The target is the FAD-binding FR-type domain of zebrafish NADH-cytochrome b5 reductase 2: SVKYPLPLIEKEEINHDTKRFRFGLPSSSHVLGLPIGQHIYLSAKVNGSLVVRAYTPVSSDQDQGYVDLVVKVYYKNTHPSYPDGGKMSQYLDNMKIGDTIDFRGPNGLLVYN

The starting binder is an antibody Fv: VH: QVQLQESGPGLVKPSETLSLTCTVSGFSVSRADWHWVRQAPGKGLEWLGVIHKDESTNYNTPFTSRLTISVDTSKNQFSLKLSSVTAADTAVYYCAREKNRYFDHWGQGTLVTVSS VL: EIVLTQSPDFQSVTPKEKVTITCRASQSILFNLHWYQQKPDQSPKLLIKHAYFLISGIPSRFSGSGSGTDFTLTINSLEAEDAATYYCQQNTPTSSTFGQGTKLEIK

Numbering runs sequentially along each chain, not by an antibody scheme. Binder residues are marked heavy or light, and all others belong to the target. Every structure and binding change here is computed, not measured.

The site has an acidic stretch, where Glu10, Glu12 and Glu13 form salt bridges with light Lys49, heavy Lys99 and heavy Arg31, respectively. Heavy Asn100 and light His50 hydrogen-bond to the backbone of the same strand, at Lys11 and Ile9. The binder also rests on nonpolar surface at Ile9, Tyr66 and Ile97, and on loops around Ser28 and Gly65. Each candidate is compared with the template, the best design so far.

## Candidate 1: heavy 31 and 32

This candidate has glycine in place of heavy Arg31 and serine in place of heavy Ala32, and its predicted binding is on par with the template's. The salt bridge to Glu13 disappears, while heavy 32 has no lasting contact in either form. The bridge therefore seems dispensable, as exposed charge pairs often are. Neither mutation is kept.

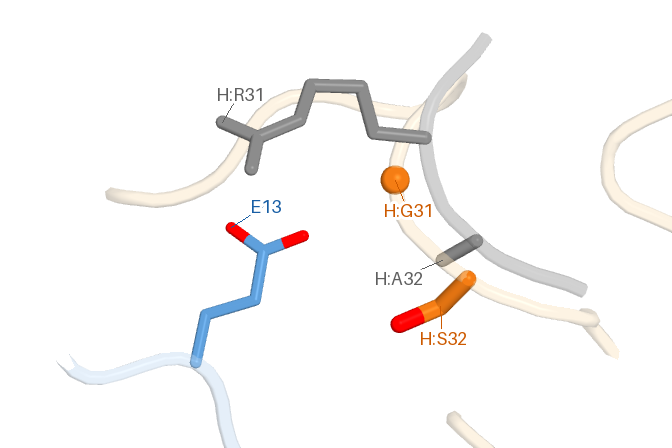
Glycine and serine in place of heavy Arg31 and Ala32 near Glu13, with old side chains gray, new ones orange and target residues blue. Here and below, any dashes link polar atoms that lie close in one sampled model; the text goes by what most predictions agree on, which may be fewer bonds.

## Candidate 2: light 49 and 53

Given arginine in place of light Lys49 and tyrosine in place of light Phe53, the binder is expected to bind far worse. In the template, the lysine pairs with Glu10 and the phenylalanine lies against Ile9, Arg22 and Tyr66. The candidate cannot be placed reliably, so its contacts are unknown. Either a bulkier charged group or an added hydroxyl might fit poorly. The template stands.

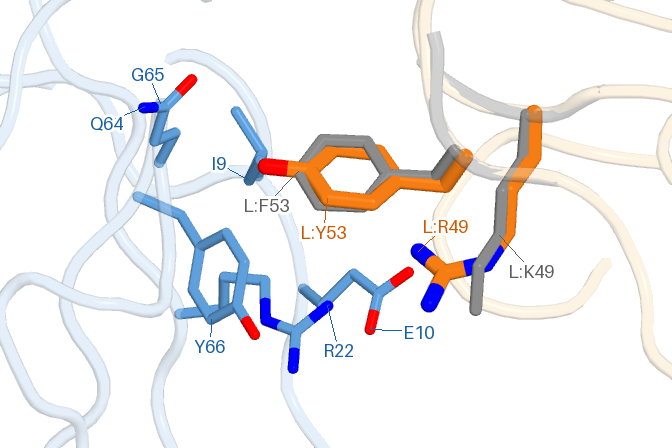
Arginine and tyrosine in place of light Lys49 and Phe53, overlaid on the template's pose beside Ile9, Glu10, Arg22 and Tyr66.

## Candidate 3: heavy 101 and light 53

With glutamine in place of heavy Arg101 and tryptophan in place of light Phe53, predicted binding is much reduced. The arginine normally rests on Ile97, and no dependable pose shows what either replacement does. Tryptophan may be too large for the space by Ile9 and Tyr66, though the two effects cannot be separated. Both mutations are dropped.

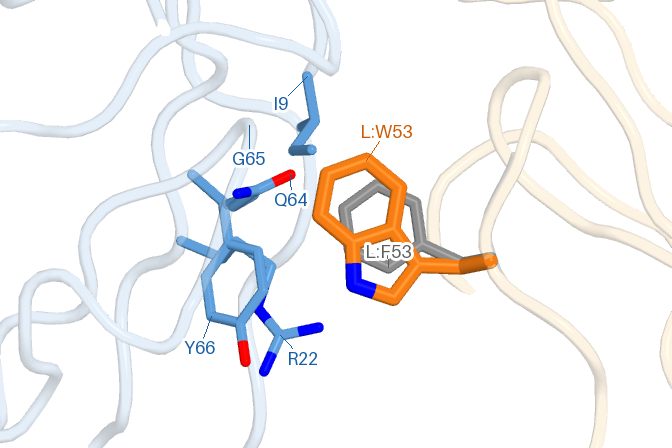
Tryptophan in place of light Phe53, overlaid on the template's pose near Ile9, Arg22 and Tyr66.

## Candidate 4: light 32 and 52

Against the template, leucine in place of light Asn32 with phenylalanine in place of light Tyr52 raises predicted affinity. The asparagine only grazes Ile97, whereas leucine brushes Ile9, Ile97 and Gly98. Phenylalanine gives up the hydrogen bond to the Gly65 backbone, but stays against Ser28 and Gly65 and adds Ser27. Elsewhere, heavy Tyr102 gains a hydrogen bond to Glu10.

A nonpolar side chain plausibly suits the two isoleucines, although neither mutation is tested alone. Both enter the template.

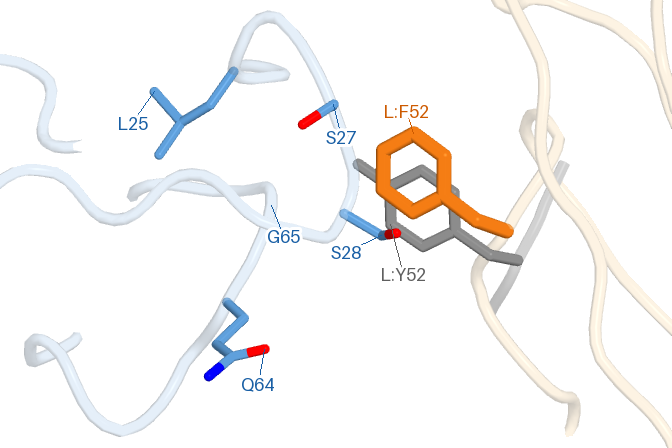
Phenylalanine in place of light Tyr52, with Ser27, Ser28 and Gly65.

## Candidate 5: heavy 102 and light 53

Here the variant carries asparagine in place of heavy Tyr102 and aspartate in place of light Phe53, and its modelled binding is far weaker. The template's tyrosine bonds to Glu10, and its phenylalanine covers Ile9, Gly65 and Tyr66. The new arrangement is uncertain, but burying a carboxylate against Ile9 would be costly, and asparagine may be too short to reach Glu10. The template is unchanged.

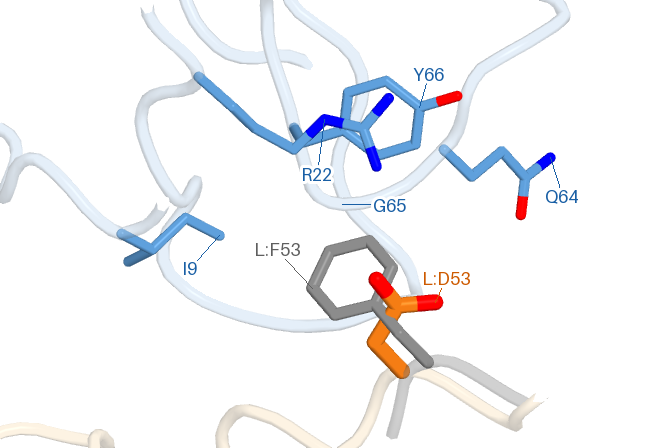
Aspartate in place of light Phe53, with Ile9, Arg22, Gly65 and Tyr66.

## Candidate 6: heavy 31 and 102

If the binder has phenylalanine in place of heavy Arg31 and aspartate in place of heavy Tyr102, it is predicted to bind much worse. The mutations replace partners of Glu13 and Glu10, and no trustworthy pose emerges. Since candidate 1 tolerates losing the arginine, repulsion between aspartate and Glu10 is a reasonable suspect, though the new ring could also contribute. Neither is retained.

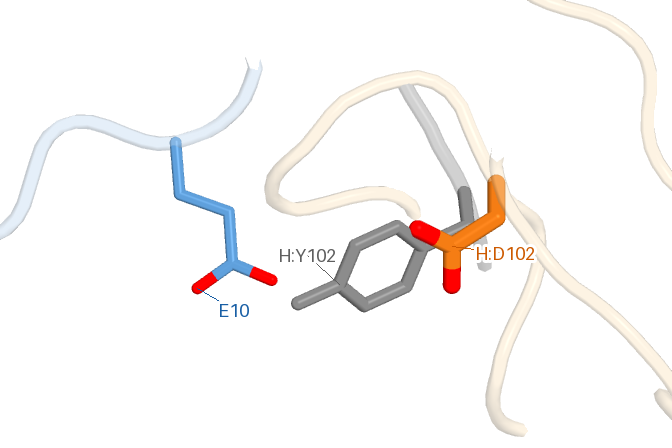
Aspartate in place of heavy Tyr102, with Glu10.

## Candidate 7: light 31 and 52

With leucine in place of light Phe31 and tyrosine in place of light Phe52, binding is predicted to be enhanced. Leucine keeps the contacts with Ile9 and Gly24, though not the one with Pro7 in this model. The restored tyrosine still lies along Ser27, Ser28 and Gly65, and adds hydrogen bonds to the backbones of Leu25 and Gly65. Heavy Tyr102 loses its bond to Glu10.

The gain could come from the hydroxyl anchoring the ring, a better fit of leucine, or both. The pair is carried forward.

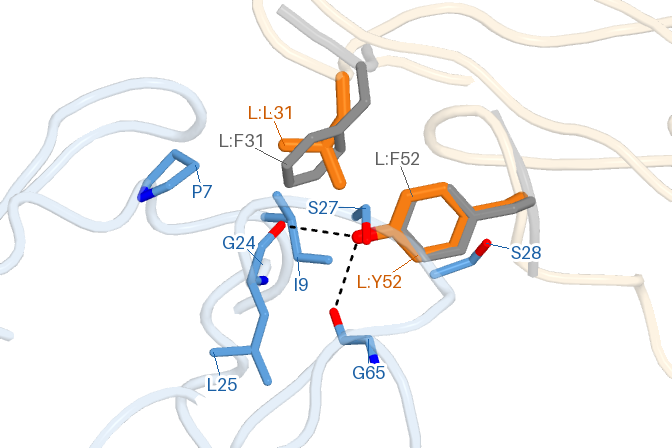
Leucine and tyrosine in place of light Phe31 and Phe52, with Ile9, Gly24, Leu25, Ser28 and Gly65.

## Candidate 8: heavy 100 and 102

Relative to the template, serine in place of heavy Asn100 with arginine in place of heavy Tyr102 sharply lowers computed affinity. The asparagine sits against Glu10 and bonds to the Lys11 backbone, while the tyrosine only skims Glu10. The candidate's own contacts are unresolved. Serine may fall short of the backbone, or arginine may fit badly despite its complementary charge. Both are set aside.

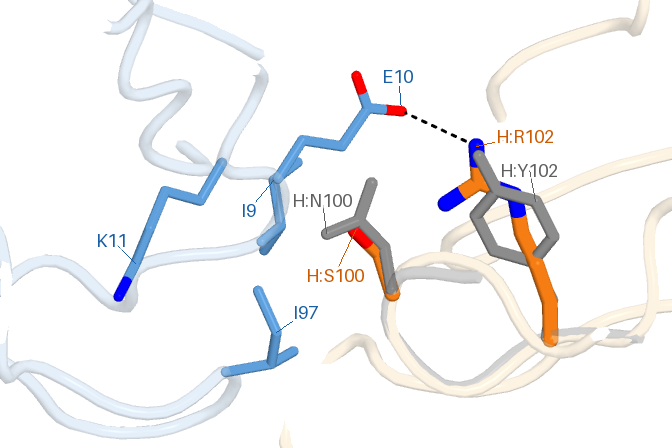
Serine and arginine in place of heavy Asn100 and Tyr102, with Ile9, Glu10, Lys11 and Ile97.

## Candidate 9: heavy 102

This variant has only lysine in place of heavy Tyr102, and its predicted binding is weaker than the template's. A glancing contact with Glu10 becomes a salt bridge, and light Leu32 and light His50 gain packing against Ile97 and Glu10. These contacts do not explain the loss. Perhaps the ring supports the binder's own loop in a way lysine cannot. Tyrosine stays.

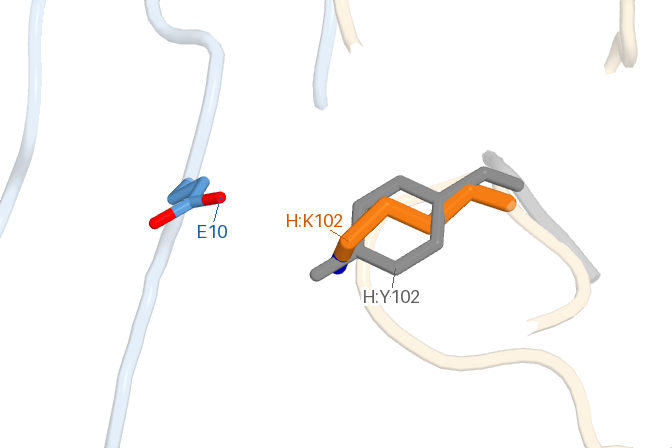
Lysine in place of heavy Tyr102, with Glu10.

## Candidate 10: heavy 101

Given alanine in place of heavy Arg101, the binder is predicted to bind better. Both residues rest against Ile97, so the contacts offer no direct explanation. A methyl group may supply all the packing needed, without the cost of confining a long, charged side chain beside a nonpolar one. The gain belongs to this single mutation, which joins the template.

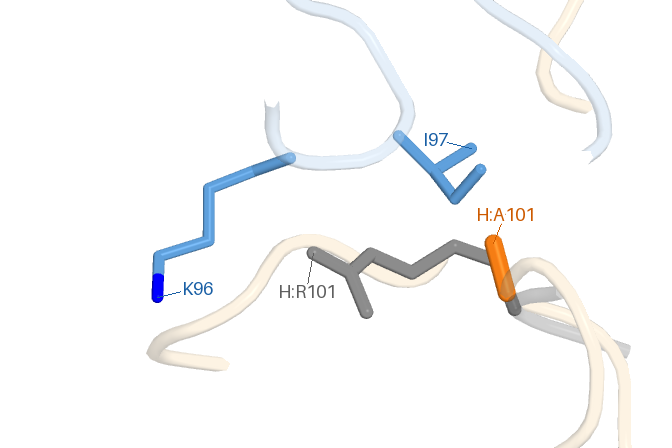
Alanine in place of heavy Arg101, with Lys96 and Ile97.

## Candidate 11: heavy 31 and 100

With tyrosine in place of heavy Arg31 and threonine in place of heavy Asn100, binding is expected to be greatly reduced. In the current template, the asparagine hydrogen-bonds to both Glu12 and the Lys11 backbone. Threonine preserves its packing against Glu10 and Ile97 but bonds to the Ile9 backbone instead. The tyrosine finds no stable partner, so the Glu13 bridge goes. Heavy Lys99 also loses Glu12, and heavy Ala101 leaves Ile97.

The asparagine may hold this whole loop in register, though its role is not isolated. The template remains as it is.

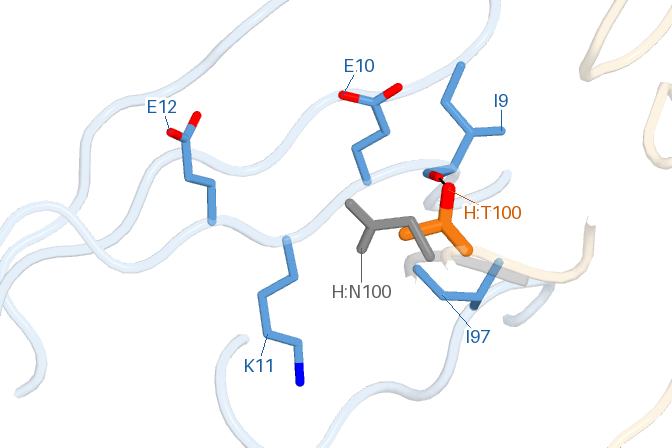
Threonine in place of heavy Asn100, with Ile9, Glu10, Lys11, Glu12 and Ile97.

## Candidate 12: light 52 and 53

With the template as baseline, arginine in place of light Tyr52 plus leucine in place of light Phe53 lowers predicted affinity steeply. Arginine bonds to the Leu25 and Gly65 backbones but no longer packs against Gly65. Leucine keeps Tyr66 and loses Ile9. In addition, light Lys49 ends up near the similarly charged Arg22, and light Ser67 loses a hydrogen bond to the Pro26 backbone. Hydrogen bonds at light 52 apparently cannot make up for the two missing rings, and neither mutation is kept.

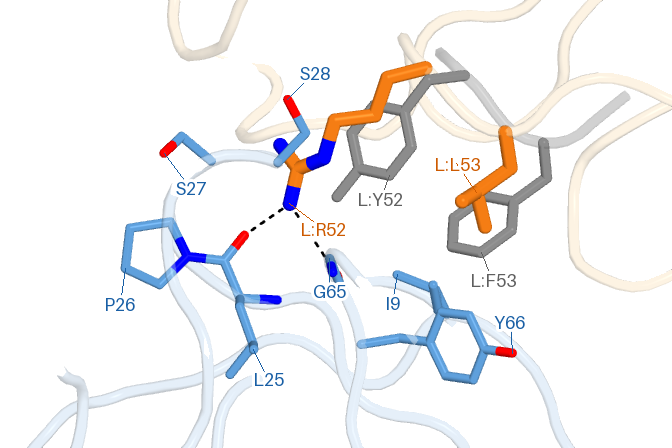
Arginine and leucine in place of light Tyr52 and Phe53, with Ile9, Leu25, Pro26, Gly65 and Tyr66.

## Candidate 13: light 52

The mutation here is threonine in place of light Tyr52, and modelled binding is weaker. Tyrosine spans Ser27, Ser28 and Gly65 and bonds to the Gly65 backbone, whereas threonine reaches only Ser28. Both carry a hydroxyl, so the ring's reach and broad surface are probably what matter. The template keeps its tyrosine.

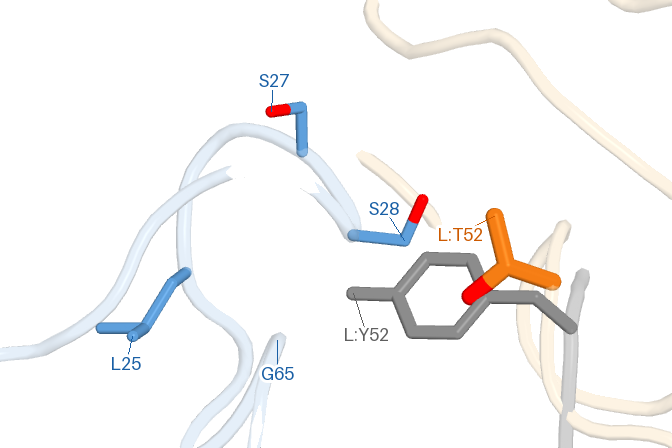
Threonine in place of light Tyr52, with Leu25, Ser27, Ser28 and Gly65.

## Candidate 14: light 32 and 52

If given tyrosine in place of light Leu32 and lysine in place of light Tyr52, the binder is expected to bind far worse. The template's leucine lies against Gly98, where a large ring might be crowded, and lysine lacks the flat face that covers Ser27, Ser28 and Gly65. Both explanations are tentative because the candidate has no reliable pose. It is not taken forward.

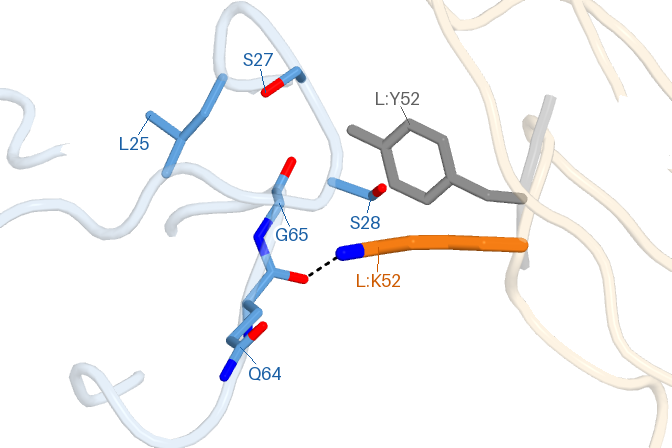
Lysine in place of light Tyr52, with Ser27, Ser28 and Gly65.

## Candidate 15: light 30

With tyrosine in place of light Leu30, binding is predicted to be maintained. Tyrosine keeps the leucine's contact with Pro7 and extends to Thr100, but the extra surface seems to add little. The template retains leucine.

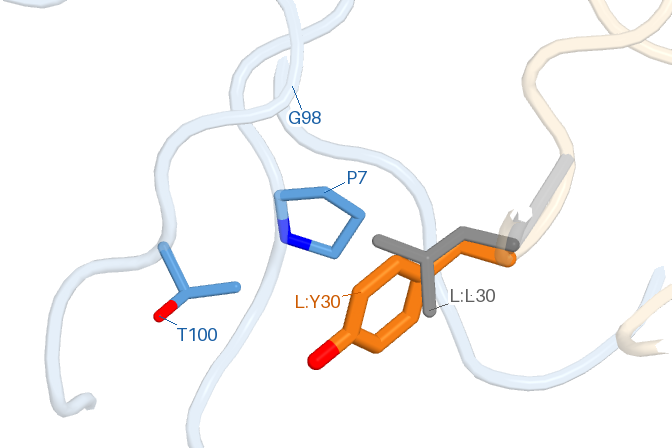
Tyrosine in place of light Leu30, with Pro7, Gly98 and Thr100.

## What the target wants

The best design overall is candidate 10, predicted to bind far better than the start: VH: QVQLQESGPGLVKPSETLSLTCTVSGFSVSRADWHWVRQAPGKGLEWLGVIHKDESTNYNTPFTSRLTISVDTSKNQFSLKLSSVTAADTAVYYCAREKNAYFDHWGQGTLVTVSS VL: EIVLTQSPDFQSVTPKEKVTITCRASQSILLLLHWYQQKPDQSPKLLIKHAYFLISGIPSRFSGSGSGTDFTLTINSLEAEDAATYYCQQNTPTSSTFGQGTKLEIK

Its interface is modelled with confidence. It differs from the start by alanine in place of heavy Arg101 and leucines in place of light Phe31 and light Asn32.

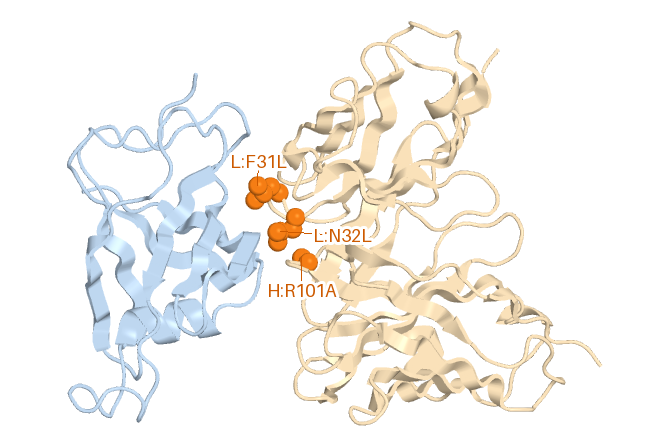
The whole final complex, with the target pale blue, the binder pale orange and side chains that differ from the start as orange spheres.

On the light chain, the predictions favor an aromatic ring at 52 across Ser27, Ser28 and Gly65, with tyrosine adding a backbone hydrogen bond. They also favor phenylalanine at light 53, against Ile9 and Tyr66. Every replacement there fares far worse, although always alongside a second mutation. Leucines appear to suit light 31, over Pro7, Ile9 and Gly24, and light 32, beside Gly98. Light 30 accepts leucine or tyrosine.

On the heavy chain, they favor asparagine at 100 to bond with Glu12 and the Lys11 backbone, alanine over arginine at 101 against Ile97, and tyrosine at 102 despite its slight contact. The best design also retains salt bridges from light Lys49 to Glu10 and heavy Lys99 to Glu12, and the bond from light His50 to the Ile9 backbone, though none is tested alone. The bridge from heavy Arg31 to Glu13 looks optional.

The predictions argue against trading the rings at light 52, light 53 or heavy 102 for small or charged side chains, and against shortening heavy 100. Even beside this acidic strand, they favor well-fitted packing and backbone hydrogen bonds over added positive charge.